An arginine on a helix of the target, the Activator of Hsp90 ATPase-like protein from Abyssicoccus albus, stands out at this binding site. The starting design, a 63-residue minibinder with three helices, surrounds it with acidic, aromatic and aliphatic side chains. Every structure and binding outcome described here comes from computational prediction, and none has been measured.

Target sequence: MTYEYPEIFEMDKKYYVVFKKTFDASPSKVFECITKQTSQWNEMIHFDQVKDGSNFTLQLDETNSSSLTLPILSVSNDELLKLEWPKGYVQFDLHSQSPISTMCSLTQVSETLSNRLIHDITNWHVALINIEQMLLDANHQYDNDDYKPLYDYYVKEMNAL

Starting binder sequence: VKTRSEILREFKREVRRLLRRFPPSDTFSRDFERAEDRIFDKFWGYPGFYWTMEMLIWRFENR

In silico complex, binder last:
Amino acid sequence: MTYEYPEIFEMDKKYYVVFKKTFDASPSKVFECITKQTSQWNEMIHFDQVKDGSNFTLQLDETNSSSLTLPILSVSNDELLKLEWPKGYVQFDLHSQSPISTMCSLTQVSETLSNRLIHDITNWHVALINIEQMLLDANHQYDNDDYKPLYDYYVKEMNAL
Amino acid sequence: VKTRSEILREFKREVRRLLRRFPPSDTFSRDFERAEDRIFDKFWGYPGFYWTMEMLIWRFENR
């Protein structure tokens, strides 16, 4: 299986992970999938109001009280979603290539290099694979089968830094 | 045969046990990371639980 790997680099004591992926859908369709159909591409992230000054929630199971509310740092509809993330932030940038094609950049910035960052990179890669499948199949269900091979790759990549 | 909810509760219990062993300032030490890895290996097959672990650690660091 061939994966589209991000650019990973350190600058000014921060770590940058930049995924780039072209989706066969309009920016508004991609943005809708990211913000309104979260259960199909991840297990934790939930949005209520997606706008500047609002919050999003990290929560795995509605039957447990454990959750974390974090700010949405910036929104430009169909173009940009920036989320606070532990030790940094995550940002989606959507750029129209045509009426039916969007180039997406997903950037994670972290102040720390740790096992947690390796798992974050892996989870975001799995998320992007699932977003692509959502755009191809309206009945898509979240699938994390790619997690293990991607995690094994990123452990090696991050240890080589 | 455990349910997803039962497994999640066991996982959270293990993470809380880990957090009691370390000060909030020490969650990036080699010892902490080895203990994290042992929990994750025990619950491998449920990789979505990692963001749950990250969430619990973040709250512990920022209380």

The arginine is target R116. Each mutant is made from the current lead, meaning the best design so far, and is compared with it.

What happens when E33D shortens an acidic side chain in the binder's second helix?

The mutant is predicted to bind much more weakly, and the starting design remains the lead. Binder E33 rests against target N115 and hydrogen-bonds to its backbone. Aspartate keeps the charge but is one methylene shorter, so it may fail to reach that backbone. The mutant cannot be placed reliably on the target, which leaves its new contacts unknown.

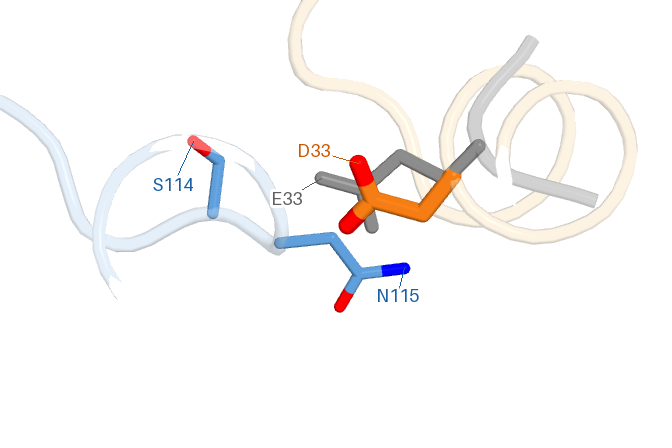
Binder E33D beside target S114 and N115, with the old side chain in gray, the new one in orange and target residues in blue. These views use one predicted model apiece and draw its polar contacts as dashes; only those that persist from model to model count as bonds in the text.

How does the binder fare with F28M, in the loop after its first helix, together with R59Y in its third?

Predicted binding is much weaker, and neither substitution is kept. Binder F28 lies against target K87, T112, S114 and R116, while binder R59 hydrogen-bonds to the backbone of target S67. Methionine lacks the broad face of a ring, and tyrosine lacks arginine's flexible reach. Either loss could matter, but the two come together and give no dependable model of the complex.

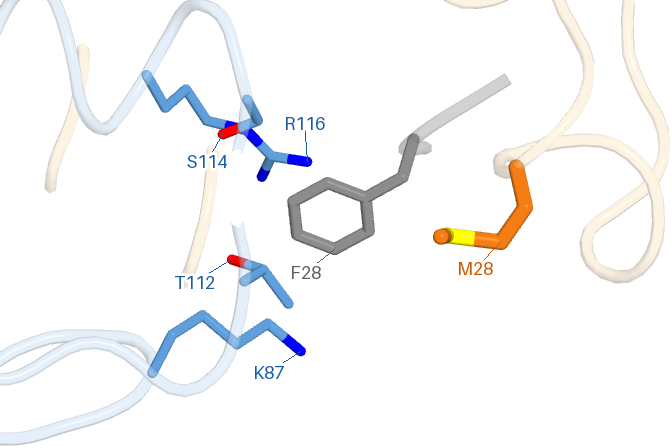
Binder F28M, with the mutant laid onto the earlier design's pose, near target K87, T112, S114 and R116.

What if E33K is paired with P47V, near the start of the binder's third helix?

This pair is also predicted to bind much more weakly and is dropped. It replaces both the glutamate that bonds to the backbone of target N115 and a proline that sits against target N144 and Y147. A lysine side chain cannot accept a hydrogen bond as glutamate does, which would fit the result for E33D. However, the binder's placement is again uncertain, and the valine may share the blame.

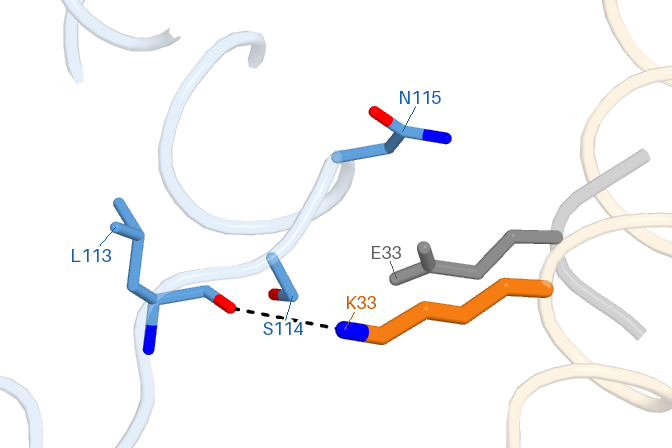
Binder E33K beside target L113, S114 and N115.

What does P47Q do on its own?

The mutant is predicted to bind more weakly, so proline stays. Glutamine still touches target Y147 but loses the proline's contact with target N144. A compact, rigid ring probably suits this spot better than a flexible polar chain, and proline is often comfortable in the first turn of a helix.

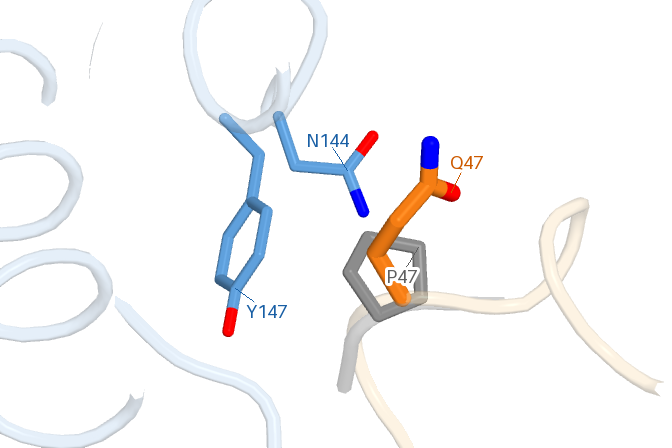
Binder P47Q with target N144 and Y147.

Suppose valine enters the binder's first and third helices through I7V and M55V. What follows?

The design is predicted to bind much more tightly and becomes the current lead, with both substitutions carried forward. Binder position 7 has no lasting contact with the target before or after. Binder V55 keeps the methionine's contacts with target S66, S67 and L68 and adds target L58. Nearby, binder K12 and L56 now meet target S66, and binder R16 hydrogen-bonds to target S65.

A shorter hydrophobic side chain may let the binder settle closer to this serine-rich loop. That makes M55V the likelier cause, although no mutant separates it from I7V.

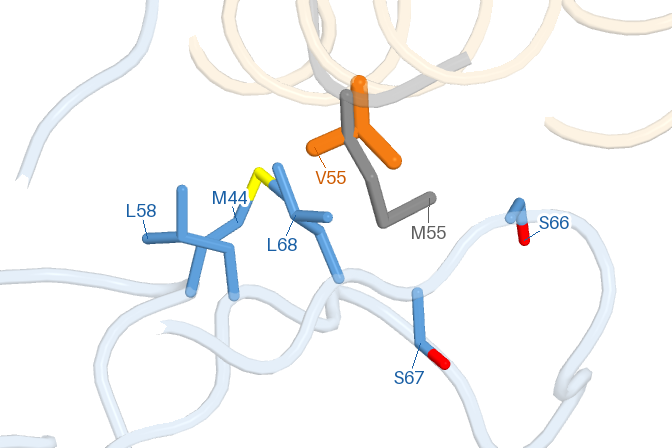
Binder M55V among target M44, L58, S66, S67 and L68.

What comes of giving a glycine early in the third helix a side chain, through G48D?

Tighter binding is predicted, and G48D joins the lead. The glycine only grazes target E43, M44, L60 and N144, whereas aspartate lies against target Y142 and N144 and hydrogen-bonds to both. Binder T27 and Y50 also gain contacts with target R116, and binder V55 reaches target M44. The new carboxylate is close to the negative charge of target E43, but the gains apparently outweigh any repulsion.

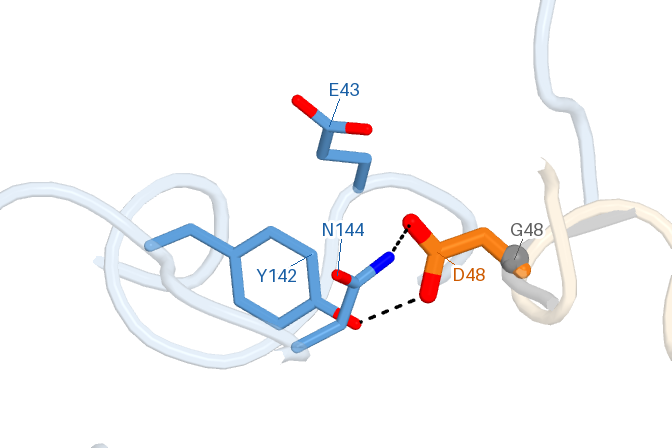
Binder G48D with target E43, Y142 and N144.

How does the current lead respond to I57F, farther along the third helix?

It is predicted to bind much more weakly, so isoleucine is retained. Both side chains touch target R116, and the differences appear elsewhere. Binder E36 loses its salt bridge to R116, binder F40 parts from target Y147, and binder D48 no longer rests against target N144, though binder K12 gains a hydrogen bond to target T63. The larger ring may crowd the arginine and shift the neighbouring interface.

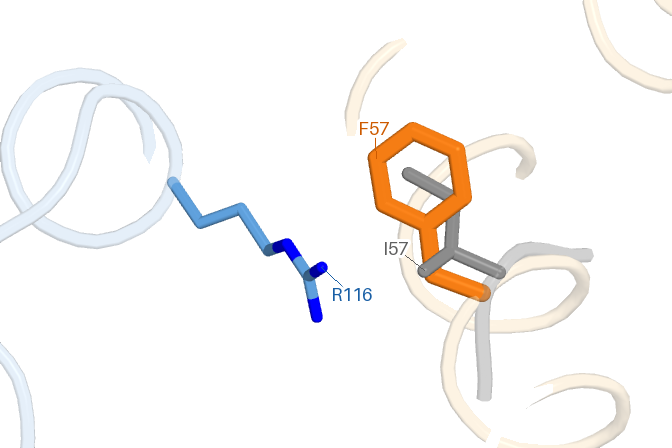
Binder I57F next to target R116.

What is the effect of R4I and K12E together in the first helix?

The mutant is predicted to bind more weakly and is set aside. Binder R4 forms a salt bridge with target E43, while isoleucine finds no stable partner. Binder K12 pairs with target D61 and hydrogen-bonds to target S66. Glutamate loses the D61 pairing, though it touches target S65 and bonds to the S66 backbone. Removing positive charges opposite acidic residues is a plausible cost, but it cannot be divided between the substitutions.

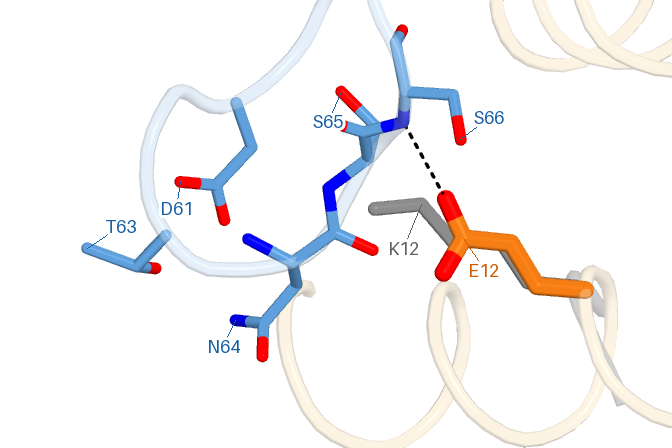
Binder K12E near target D61, T63, N64, S65 and S66.

What changes with E61L, near the binder's C-terminus?

Binding is predicted to weaken, and the lead keeps its glutamate. Binder E61 forms salt bridges with target K87 and R116, whereas leucine makes no persistent contact. A hydrogen bond from binder T27 to R116 also disappears. This basic patch seems to call for an opposite charge, which a hydrophobic side chain cannot supply.

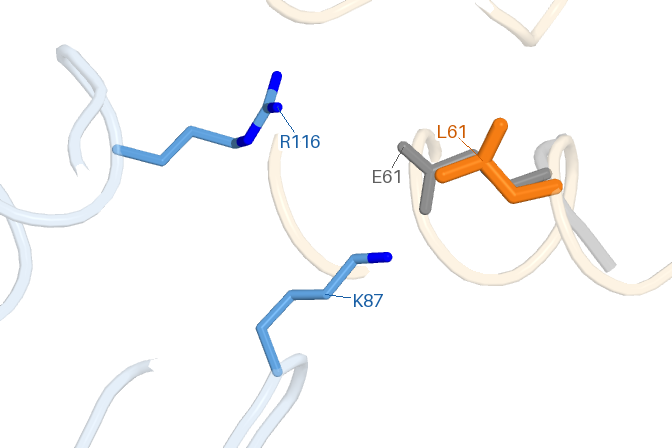
Binder E61L with target K87 and R116.

Does reversing a charge in the middle of the third helix, with E54K, help or hurt?

The mutant is predicted to bind more weakly and is not kept. Binder E54 lies against target R116 but close to the like charge of target D120. Lysine makes a salt bridge with D120 and touches target P86, which looks attractive in isolation. Yet the contact with R116 goes, as does a hydrogen bond from binder T27 to that arginine. Suiting R116 may matter more here than pairing with D120.

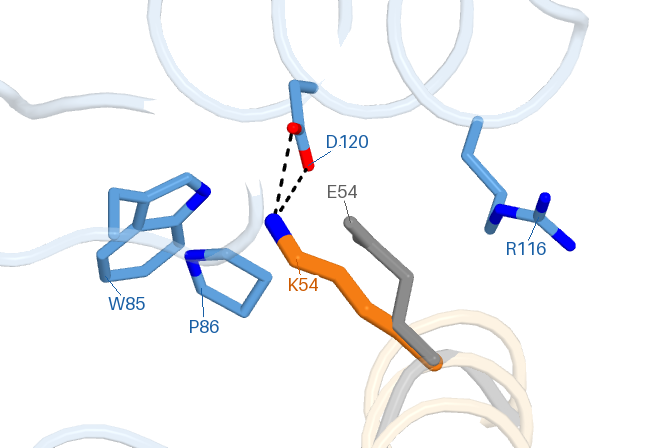
Binder E54K among target W85, P86, R116 and D120.

What happens when K12Y puts an aromatic ring in the first helix?

Much weaker binding is predicted, so lysine remains. Like the glutamate tried here, tyrosine touches target S65 and bonds to the backbone of target S66 but has no salt bridge to target D61. Binder R16 and T27 also lose hydrogen bonds to target S65 and R116, respectively, and binder F40 leaves target Y147. The lost charge and added bulk may together disturb how the binder sits.

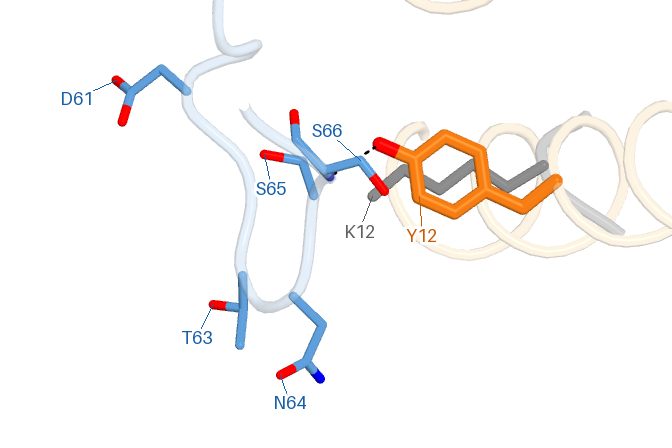
Binder K12Y near target D61, T63, N64, S65 and S66.

And what of R16K, one turn farther along that helix?

Predicted binding is about the same, and the lead is unchanged. Binder R16 hydrogen-bonds to target S65, which the shorter lysine only brushes. Elsewhere, binder E33 gains a contact with target S114. The S65 bond appears to contribute little, or else its loss is offset.

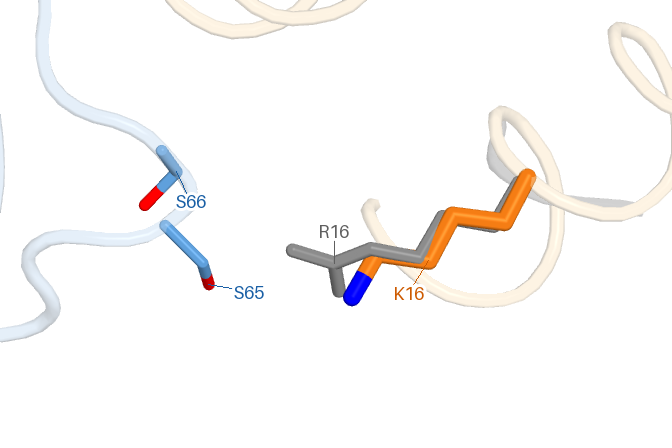
Binder R16K beside target S65 and S66.

How does D48F, which exchanges an acid for a hydrophobic ring, turn out?

This mutant is predicted to bind much more weakly, and aspartate stays. Phenylalanine contacts target N42, E43, L60 and Y142 and removes the like-charge pairing with E43, but it cannot make the hydrogen bonds to target Y142 and N144. Binder W51 also loses touch with N42, and binder E33 loses a backbone hydrogen bond with target N115. Added bulk seems a poor replacement for well-placed polar bonds.

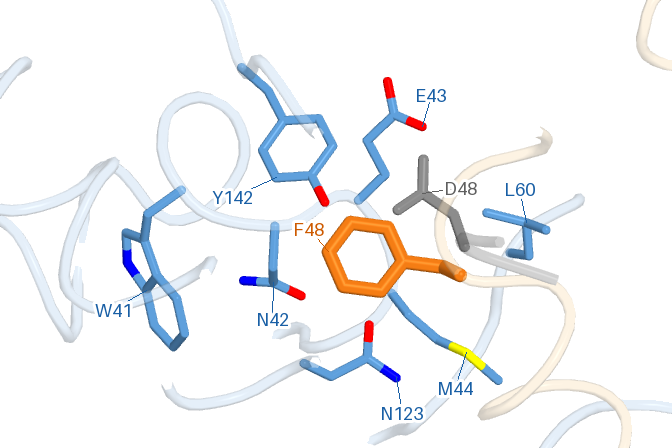
Binder D48F among target residues including N42, E43, L60 and Y142.

What if K12R exchanges one basic side chain for another?

The prediction is weaker binding, so the lead keeps lysine. Arginine makes the same salt bridge with target D61 and the same hydrogen bond and close contact with target S66. The contacts therefore do not explain the result, which suggests that positive charge alone is not enough at this position.

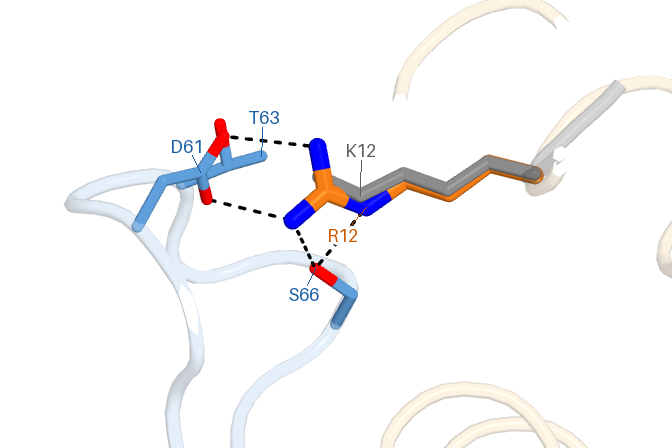
Binder K12R with target D61, T63 and S66.

What does adding a hydroxyl through F40Y do in the second helix?

The mutant is predicted to bind more tightly and becomes the current lead. Binder F40 touches target H119, Y147 and Y151, while tyrosine keeps only H119. Around it, binder Y50 takes up contact with Y147, and binder E33 and E36 settle against target S114 and R116, respectively.

There are losses too, including hydrogen bonds from binder T27 to R116 and from binder E33 to target N115. The benefit may come from a small rearrangement of the interface, but no single contact accounts for it.

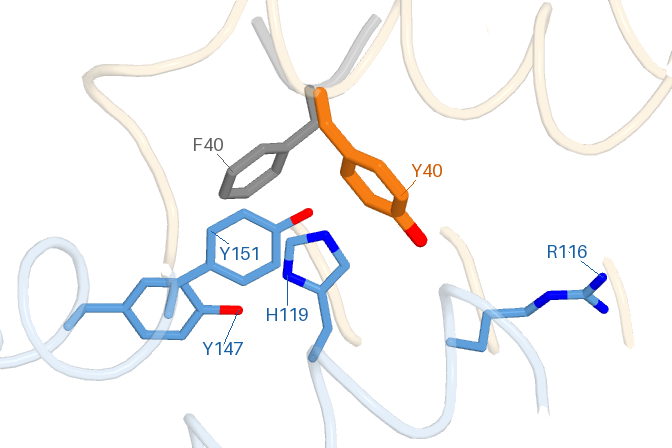
Binder F40Y with target R116, H119, Y147 and Y151.

How do the neighbouring substitutions D48E and F49Y fare together?

They are predicted to make the design bind more weakly, and neither is adopted. Glutamate at binder position 48 remains near target E43 and still bonds to target N144, but it loses both the hydrogen bond and the packing with target Y142. Either ring at binder position 49 lies against target L60. The longer acid may fit Y142 poorly, although a cost from the new hydroxyl cannot be excluded.

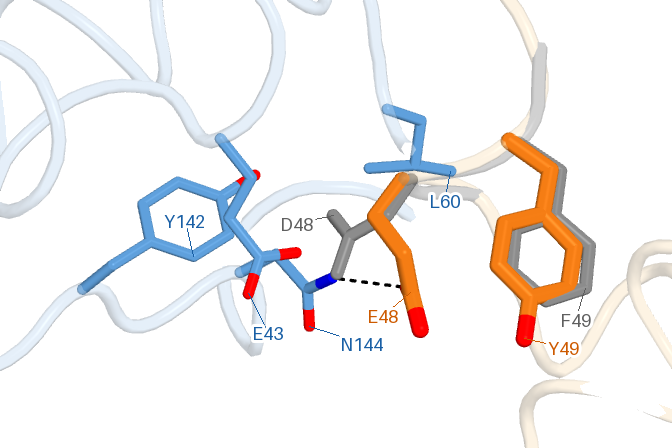
Binder D48E and F49Y with target E43, L60, Y142 and N144.

What results when W51F puts a smaller aromatic residue in the third helix?

The design is predicted to bind more weakly, so tryptophan is kept. Binder W51 nestles among target N42, M44, I45, W85, N123 and W124 and hydrogen-bonds to target D120. Of these partners phenylalanine keeps only M44 and N123, while picking up target H119 and Y147. It probably fills the pocket less well, and it has no ring NH to offer D120.

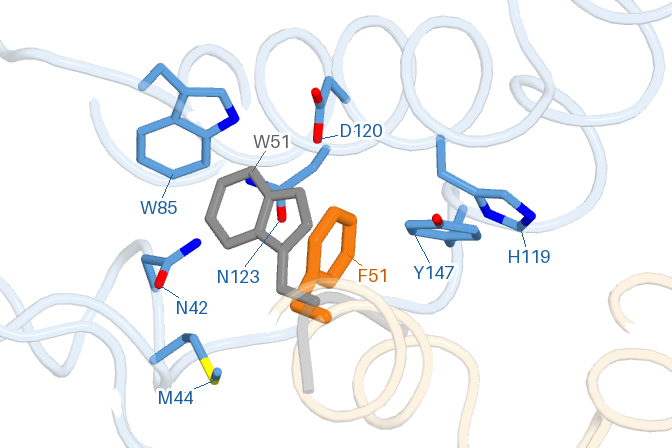
Binder W51F among target N42, M44, W85, H119, D120, N123 and Y147.

What happens if E54S makes binder position 54 small and neutral?

The mutant is predicted to bind much more weakly, and glutamate stays. In the current lead, binder E54 lies against target P86 and R116. Serine removes the like charge near target D120 but scarcely reaches R116 or D120. Binder E36 also loses its packing against R116, and binder V55 its contact with target M44. Since both serine and lysine fall short, glutamate's length and its charge beside R116 probably each contribute.

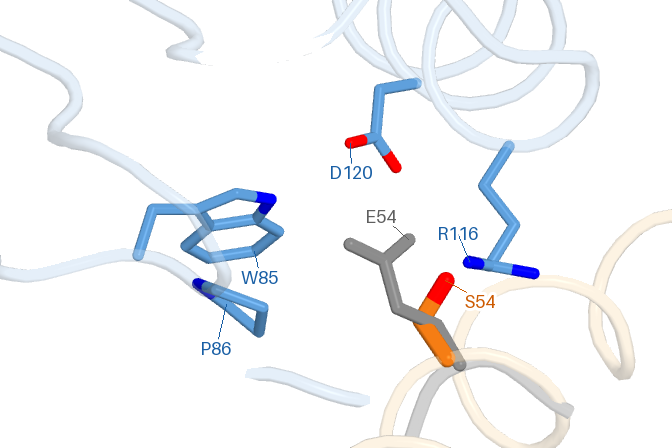
Binder E54S among target W85, P86, R116 and D120.

The best design overall carries I7V, F40Y, G48D and M55V. It is predicted to bind much more tightly than the starting design, and its interface is modelled with confidence.

Final binder sequence: VKTRSEVLREFKREVRRLLRRFPPSDTFSRDFERAEDRIYDKFWGYPDFYWTMEVLIWRFENR

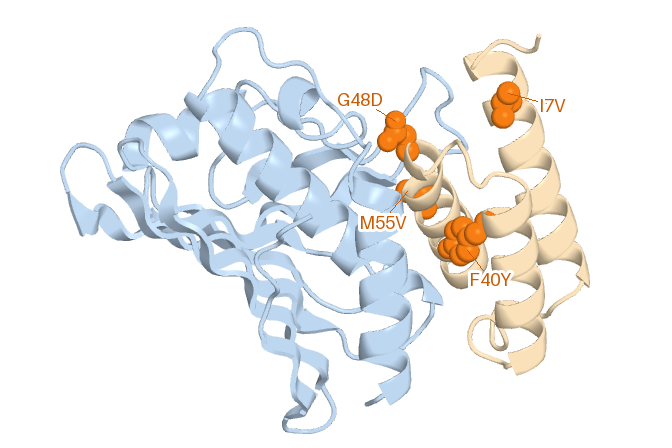
The whole final complex, with the target in pale blue, the binder in pale orange and the side chains changed by I7V, F40Y, G48D and M55V as orange spheres.

The predictions favor a binder that surrounds target R116 and its neighbours K87 and N115 with long acidic side chains and closely fitted hydrophobic ones. Binder E33, E36, E54 and E61 supply the acids, and F28 and I57 supply the packing. Nearby, tyrosine is preferred to phenylalanine at binder position 40, against target H119.

Along the binder's third helix, they favor proline at 47, an aspartate at 48 that bonds to target Y142 and N144, and a tryptophan at 51 that fills its pocket and bonds to target D120. A compact valine at 55 appears to suit the surface around target L58 and L68, though it is tested only alongside I7V. In the first helix, lysine is the preferred residue at 12, facing target D61 and S66, while position 16 accepts arginine or lysine.

For tight predicted binding, avoid shortening, neutralizing or reversing the acids around target R116, placing large rings at binder positions 12, 48 or 57, and shrinking binder W51. Be wary also of removing a like-charge pairing for its own sake, since at binder positions 48 and 54 the favored side chain is an acid even with a target acid close by.